# Designing a minibinder against an HTH marR-type protein

The target is an HTH marR-type domain-containing protein from Hyphomicrobiales.

Target sequence: MSGEYDERFFPAVFKEVVGFHLRIAQEASFEAFGVMAGKANLKPGWYALLTILNEAGSMTPSELSKHCGRDRSTLTSTLKALAARELIQRERKSDDQRSYEVRLTAVGFDIQRRLHAIAIEHERRLDEILGQDKDMLLAMLRRIASRI

Starting binder sequence: ESEAERFFRAFRDTPQARRQFEEMLRVLRRERAEGNPFVDEEGLDPETATFEEFLGYMERNGFYEFLFRQ

A model of the two together, with the target as the first chain:
């Protein structure tokens, strides 16, 4: 039984602040995903990138930034880490050494496939927690992301 | 039979298939050394896998669609 979530220890100024609760829920969800993935040293954000590349085939970092909602700096460090583990590889678009696309390696594809199975189970657990409130939650989250 | 499956049957007899085998095993050995549990669960054993085992693993796990798109 997890007892780490206890609102009594939250600063009173934050108890009604939406952003605080979004961060707490995100951190709890990411931790649960990480536990399910074991000690592979693979972060939930890596799953998203690997999935996007699996669906697209290849993409530039600029295109990836748009799809992931990440700033370019954070994305660059993540791509460097994935390339160092040879889960992705770089391809030059032409003779321009400053322009490249990234794509999955065969091992990157294998890892994405296995993380996808974990992501399915993780989402099933969220379905159970949220029940019939899930659609309302998604609508509210999309509204924040699109209008803020 | 899909075009990807036909591609894979031709692929298995190419030098590229052997290079993919060697490259994948090399990367998997590194992942095992880093403690990645996926390597040991239902995957290839990078120390002992044969090329035929590699081809079977790829076919079982949908790699031919991935390779066809490359």
């Amino acid at each position: 039984m997890s007892g780490e979530y206890d609102e009594r220890f939250f600063p009173a100024v934050f108890k009604e602040v939406v952003g605080f609760h979004l961060r707490i829920a995100q951190e709890a969800s990411f931790e649960a995903f990480g536990v399910m993935a074991g000690k592979a040293n693979l972060k939930p954000g890596w799953y998203a990138l690997l999935t996007i590349l699996n669906e697209a085939g290849s993409m530039t970092p600029s295109e990836l930034s748009k799809h992931c909602g990440r700033d370019r700096s954070t994305l660059t460090s993540t791509l460097k880490a994935l390339a160092a583990r040879e889960l992705i590889q770089r391809e030059r678009k032409s003779d321009d050494q400053r322009s490249y696309e990234v794509r999955l390696t065969a091992v990157g594809f294998d890892i994405q496939r296995r993380l996808h199975a974990i992501a399915i189970e993780h989402e099933r657990r969220l379905d159970e927690i949220l029940g019939q409130d899930k659609d309302m939650l998604l609508a509210m989250l999309r509204r924040i992301a699109s209008r803020i | 039979e899909s075009e990807a499956e036909r591609f894979f049957r031709a692929f298995r007899d190419t030098p590229q298939a052997r290079r993919q085998f060697e490259e994948m095993l090399r990367v998997l050995r590194r992942e095992r050394a880093e403690g990645n549990p996926f390597v040991d669960e239902e995957g290839l054993d990078p120390e002992t896998a044969t090329f035929e085992e590699f081809l079977g693993y790829m076919e079982r796990n949908g790699f031919y669609e991935f390779l066809f798109r490359q």

Nothing here is measured by experiment; all structures and effects on binding are computational predictions.

## The binder's helix 3 and nearby loops

Step 1 changes E to Y at position 41, in helix 3 of the binder, and predicted affinity stays about the same. The glutamate forms a salt bridge with target R114, whereas the tyrosine lies against that arginine. An aromatic ring can be a good partner for arginine, so one interaction may simply stand in for the other. The starting sequence remains the best design so far.

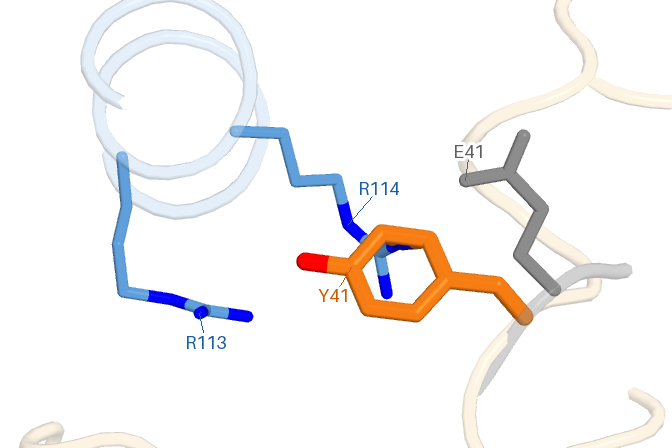
E to Y at position 41 beside target R113 and R114, with the old side chain gray, the new one orange and the target's residues blue. Here and below, any dashes link polar atoms that lie close in one sampled model; the text follows the consensus of the predictions, so the two can differ.

Step 2 combines two loop substitutions, G to N at position 43 and G to L at position 62. The pair is predicted to destabilize the complex. Binder G43 only grazes target R114, as binder G62 does target F109, yet the variant cannot be placed on the target with confidence. Glycine permits backbone turns that other residues resist, so loop shape may be at stake, though neither substitution can be singled out. Both glycines stay.

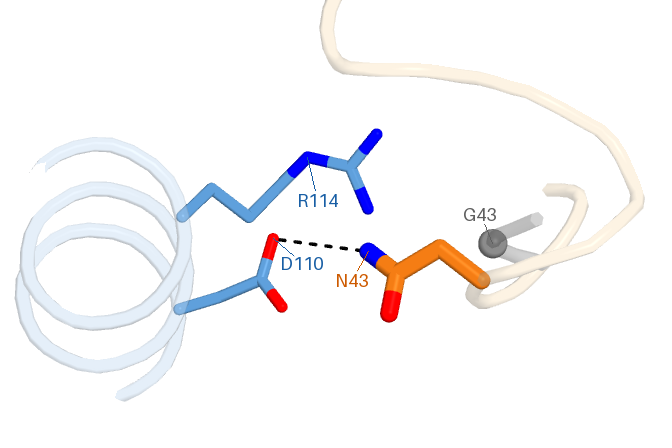
G to N at position 43, with target D110 and R114.

## Helix 5 and the surface around target F109

In step 3, F to V at position 66 lowers predicted affinity. The phenylalanine extends from binder helix 5 across target L104, T105, A106 and F109; with valine, no reliable bound arrangement emerges. Valine is probably too short to cover this largely nonpolar patch, and its branching next to the backbone also suits a helix less well. The binder keeps F66.

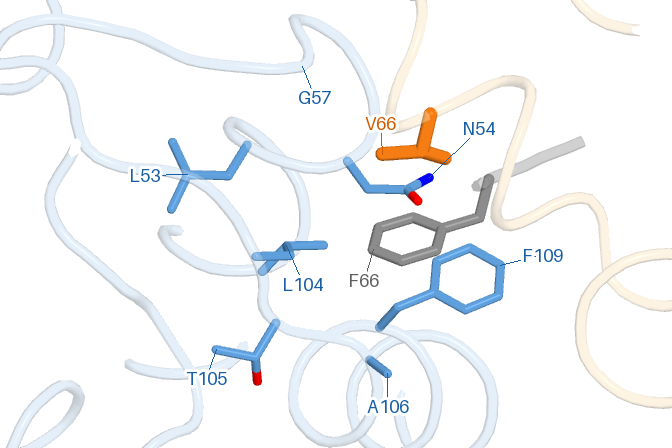
F to V at position 66, with target residues including L104, T105, A106 and F109.

## Helix 2 and the loop that follows it

Step 4 changes G to K at position 35, in the loop after binder helix 2. Predicted affinity falls sharply. The glycine makes only marginal contact with target K39, and the variant's position on the target is uncertain, so contacts alone do not explain so large a loss. The turn may need glycine's flexibility, or the added positive charge may be repelled by target K39. The substitution is dropped.

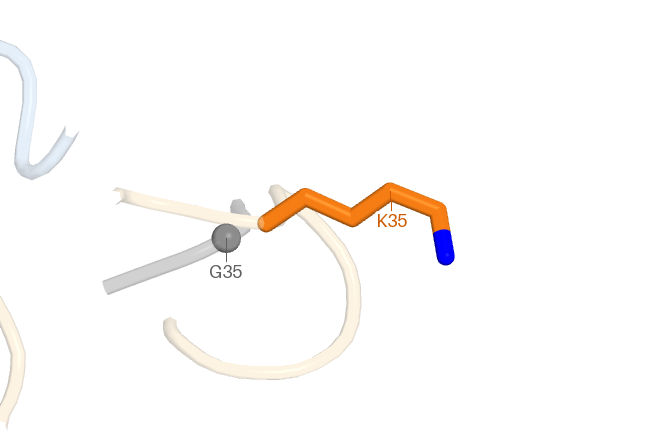
G to K at position 35, with the variant laid onto the earlier design's pose and no target residue near enough to draw.

With R to G at position 30, in helix 2, the design in step 5 is far less likely to bind, by the model. The arginine rests against target E86 and forms a salt bridge with it, while the glycine variant has no convincing docked structure. Glycine offers neither charge nor packing surface and tends to loosen helices, all of which may contribute. Binder R30 is retained.

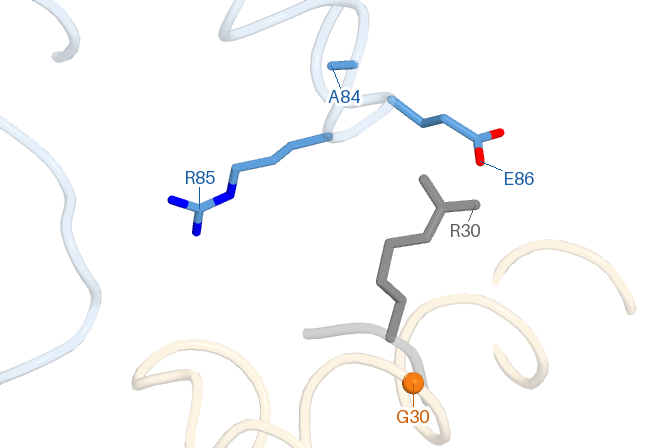
R to G at position 30 near target A84, R85 and E86, with the variant laid onto the earlier design's pose.

Step 6 changes L to Y at position 28, also in helix 2, and predicted affinity rises. Leucine packs against target V107; tyrosine preserves that contact and adds a hydrogen bond to target D110. A ring tipped with a hydroxyl seems well matched to a place where a nonpolar residue neighbors an acid. Elsewhere, binder M24 shifts from target D110 to A106, and binder R30 and P37 lose their packing against target E86 and A40, respectively. This variant becomes the best design so far.

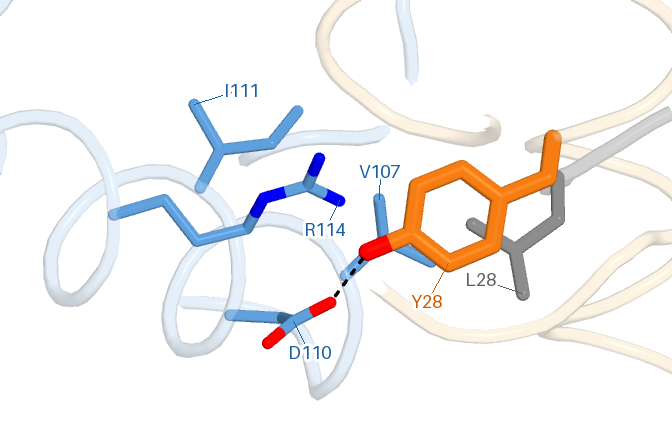
L to Y at position 28, with target V107, D110, I111 and R114.

## Around target D110

Step 7 pairs E to G at position 41, in helix 3, with F to D at position 63, in helix 5. The result is inferior by the score and is set aside. In this background, binder position 41 has no stable target contact with either residue. Binder F63, however, covers target A106, F109 and D110, while aspartate merely brushes F109. Among other shifts, binder E42 gains a salt bridge to target R114 and binder F66 leaves target L104. Replacing a ring with an acid near target D110 is a plausible cause, but the glycine may share the cost.

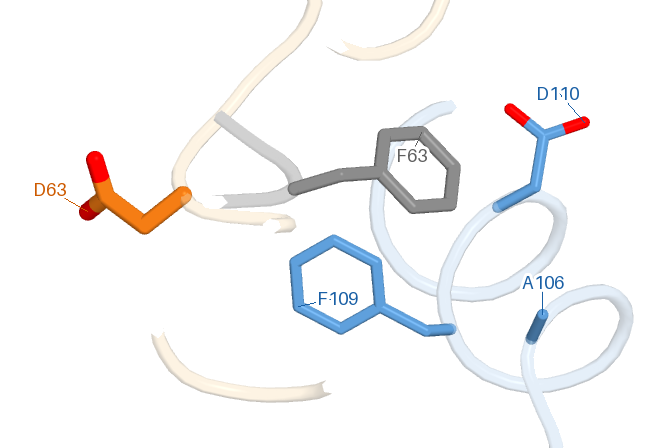
F to D at position 63, with target A106, F109 and D110.

In step 8, Y to R at position 28 is predicted to destabilize the complex greatly. The tyrosine on helix 2 touches target V107 and hydrogen-bonds to D110, whereas the arginine variant yields no trustworthy binding geometry. Arginine might seem a natural partner for an aspartate, but both leucine and tyrosine do better here, suggesting that nonpolar packing is the first requirement. Binder Y28 stays.

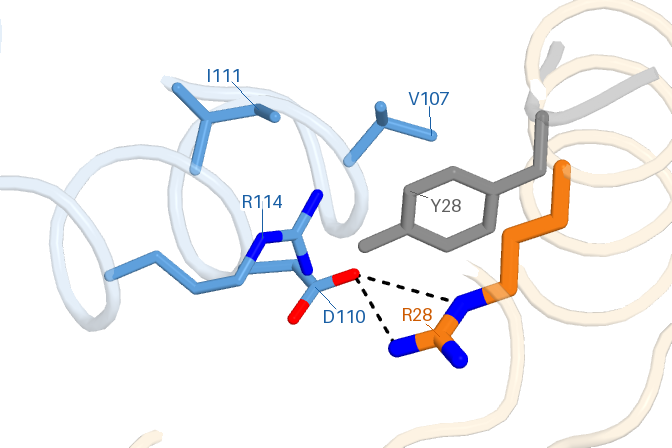
Y to R at position 28, with target V107, D110, I111 and R114.

## The target loops at E86 and K39

Step 9 changes E to Q at position 23, in helix 2, leaving predicted affinity essentially unchanged. The glutamate has no consistent partner in the best design so far, and glutamine only skims target E86, T105 and V107. Removing a negative charge near an acid is chemically reasonable, but such light contacts apparently add little. The substitution is not carried into the next step.

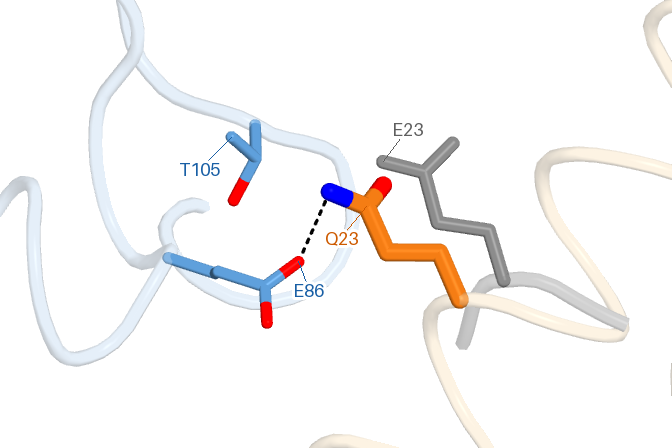
E to Q at position 23, with target E86 and T105.

Step 10, P to S at position 37 in helix 3, is predicted to stabilize the complex. Proline scarcely reaches target K39, while serine forms a hydrogen bond with it, backbone to backbone. Because the bond involves the main chain, the benefit may come from removing proline's rigid ring more than from adding a hydroxyl. Binder R30 also gains a hydrogen bond to the backbone of target R85, and binder F38 reaches target L42. The best design so far now carries Y28 and S37.

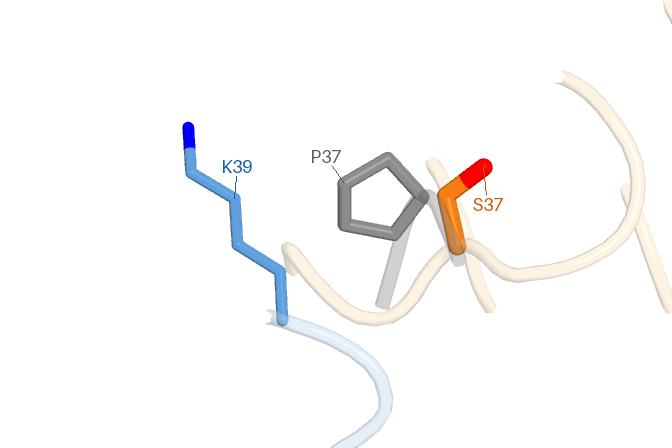
P to S at position 37, with target K39.

## Along the target helix from A106 to L115

Step 11 makes two substitutions, F to W at position 38 in helix 3 and N to D at position 61 in helix 4. Predicted affinity is lower. Tryptophan keeps the phenylalanine's contacts with target A40 and I111 and its backbone hydrogen bond to R114, but exchanges packing against L42 for V107 and R114. At binder position 61, a hydrogen bond to target R113 becomes a salt bridge. Binder R30 also loses its bond to the backbone of target R85. These mixed changes do not clearly explain the decline, and neither substitution is kept.

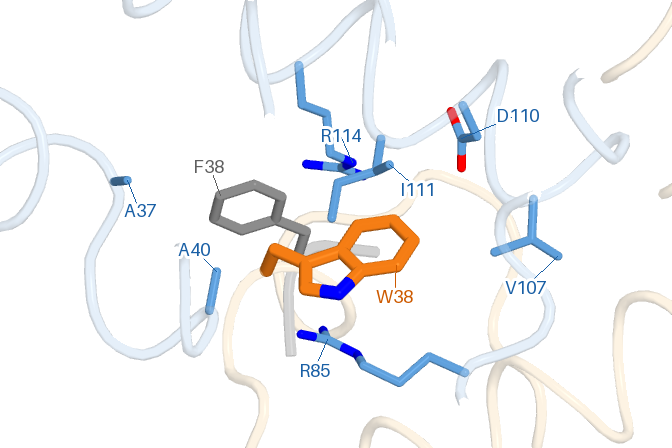
F to W at position 38, with target residues including A40, V107, I111 and R114.

In step 12, F to K at position 63 makes the design less likely to bind, by the model. From helix 5, lysine still touches target D110 and forms a salt bridge with it, but gives up the ring's contacts with target A106 and F109. Binder Y57 also loses its hydrogen bond and packing with target D110. The charge pair apparently cannot repay the lost nonpolar contact and the disturbance to a neighbor, so the binder keeps F63.

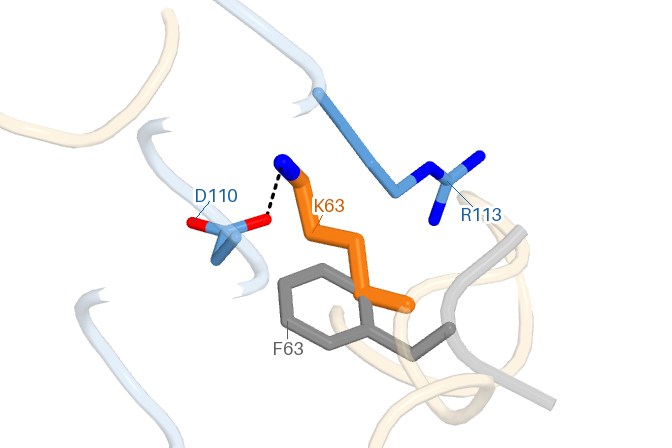
F to K at position 63 near target D110 and R113, with the old binder laid onto the new pose.

Step 13 changes M to F at position 24, in helix 2, and the two designs are about equal by the score. Both side chains sit against target A106 and V107, and the ring also reaches D110. Meanwhile, binder E23 approaches the like charge of target E86, and binder F38 loses target L42. Either hydrophobic residue seems adequate here, and methionine stays.

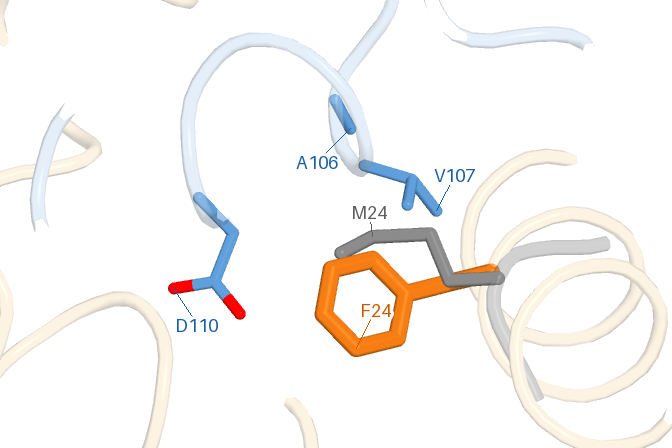
M to F at position 24, with target A106, V107 and D110.

Step 14 changes E to F at position 42, in the loop after helix 3. Predicted affinity falls. The glutamate has no lasting target contact, whereas phenylalanine leans on target R114. Binder Q20 gains contact with target A106, and binder F38 again loses target L42. The contacts give no clear reason for the fall, although an acid may suit the positive surroundings of target R113 and R114 better than a bulky ring does. Binder E42 is retained.

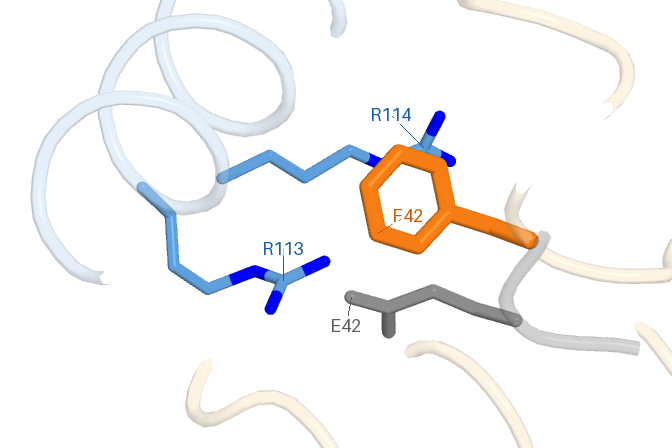
E to F at position 42, with target R113 and R114.

In step 15, E to N at position 41 has little effect on predicted affinity. Neither residue engages the target steadily from this spot in helix 3. Together with the tyrosine in step 1, this suggests that the position does not need a negative charge. The best design so far is unchanged.

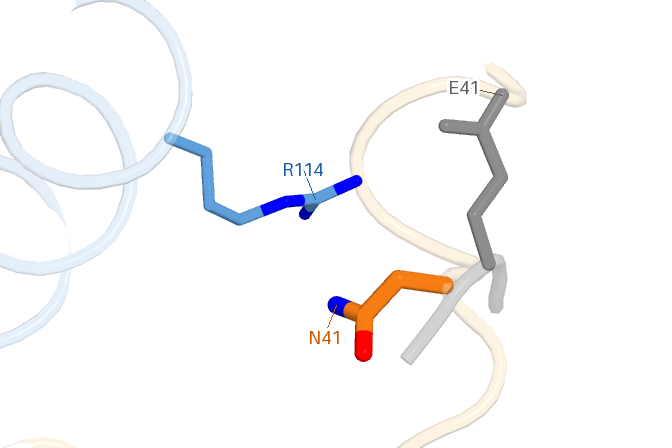
E to N at position 41, with target R114.

## The binder's helices 2 and 5

Step 16 combines E to Q at position 23, in helix 2, with F to K at position 68, in helix 5. This variant is superior by the score. Where the glutamate has no steady partner, glutamine hydrogen-bonds to target E86 and packs against E86, T105 and V107. Binder position 68 makes no persistent target contact before or after. Among other adjustments, binder Y28 reaches target I111, and the backbone bond of binder S37 moves from target K39 to G38.

A neutral amide can donate a hydrogen bond to an acid that would repel glutamate, which may help. However, the same substitution alone makes little difference in step 9, before the binder carries S37, so the gain cannot be assigned to either member of the pair. Q23 and K68 both join the best design so far.

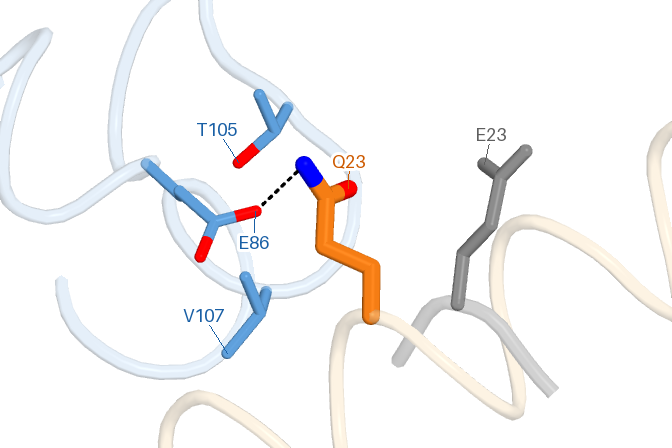
E to Q at position 23, with target E86, T105 and V107.

## Helices 4 and 5 opposite target D110 and R113

Step 17 changes Y to E at position 57, in helix 4, and F to M at position 63, in helix 5. Predicted affinity is much lower. Binder Y57 rests on target D110 and hydrogen-bonds to both D110 and R113; glutamate loses these contacts and puts a negative charge beside D110. Methionine preserves the packing against target A106 and F109, but not D110. Charge repulsion is a likely contributor, though the two substitutions are not tested separately. Both are discarded.

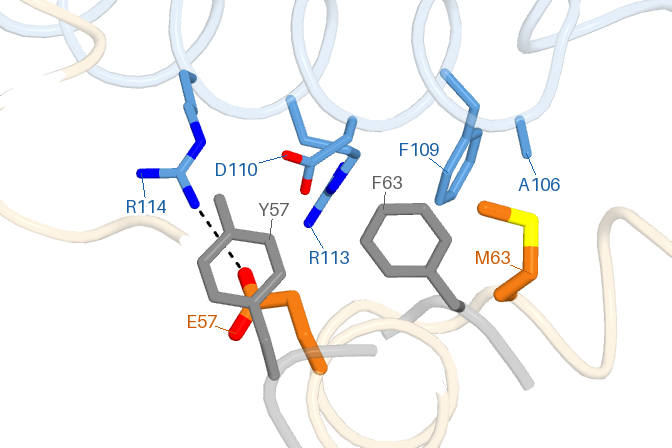
F to M at position 63 and Y to E at position 57, with target A106, F109, D110, R113 and R114.

In step 18, Y to R at position 57 leaves the design about as likely to bind, by the model. Arginine keeps the packing against target D110 and replaces the tyrosine's hydrogen bonds with a salt bridge to that acid. It also sits near the positive charge of target R114, and binder N61 loses its hydrogen bond to target R113. The gains and costs plausibly cancel, and the binder keeps Y57.

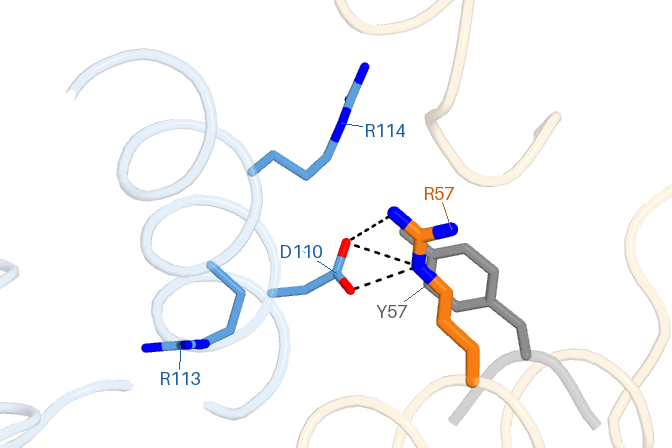
Y to R at position 57, with target D110, R113 and R114.

## The whole interface

The best design overall comes from step 16 and is far superior to the start by the score. It carries E to Q at position 23, L to Y at position 28, P to S at position 37 and F to K at position 68, and its interface is predicted with confidence.

Final binder sequence: ESEAERFFRAFRDTPQARRQFEQMLRVYRRERAEGNSFVDEEGLDPETATFEEFLGYMERNGFYEFLKRQ

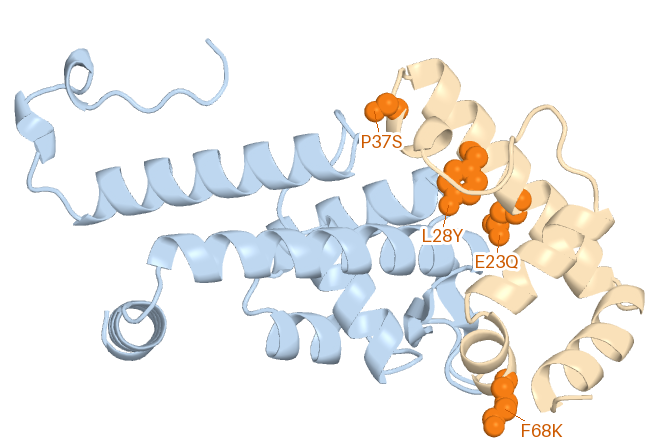
The whole final complex, with the target pale blue, the binder pale orange and the side chains that differ from the start as orange spheres.

The predictions favor a binder that covers the target helix from A106 to L115 with large nonpolar or aromatic side chains. Phenylalanines at binder positions 63 and 66 cover target A106 and F109, while binder F38 lies against target I111, R114 and L115. Binder position 24 accepts methionine or phenylalanine. Tyrosines at positions 28 and 57 combine packing with hydrogen bonds to target D110; arginine is a comparable alternative at 57 but is strongly disfavored at 28.

Around this core, the favored design meets target E86 with binder Q23, R26 and R30, and target R85 with binder E31 and E34. It has serine in place of proline at position 37, next to the backbone of a target loop, and keeps glutamate at 42. Binder position 41 is more permissive.

The predictions argue against removing binder R30, shrinking F66, putting a charge at position 63, or replacing G35 with lysine. With less certainty, since the evidence comes from paired substitutions, they also disfavor an acid at position 57 and the loss of the loop glycines at 43 and 62. On this surface, they favor polar contacts that add to nonpolar packing over salt bridges gained at its expense.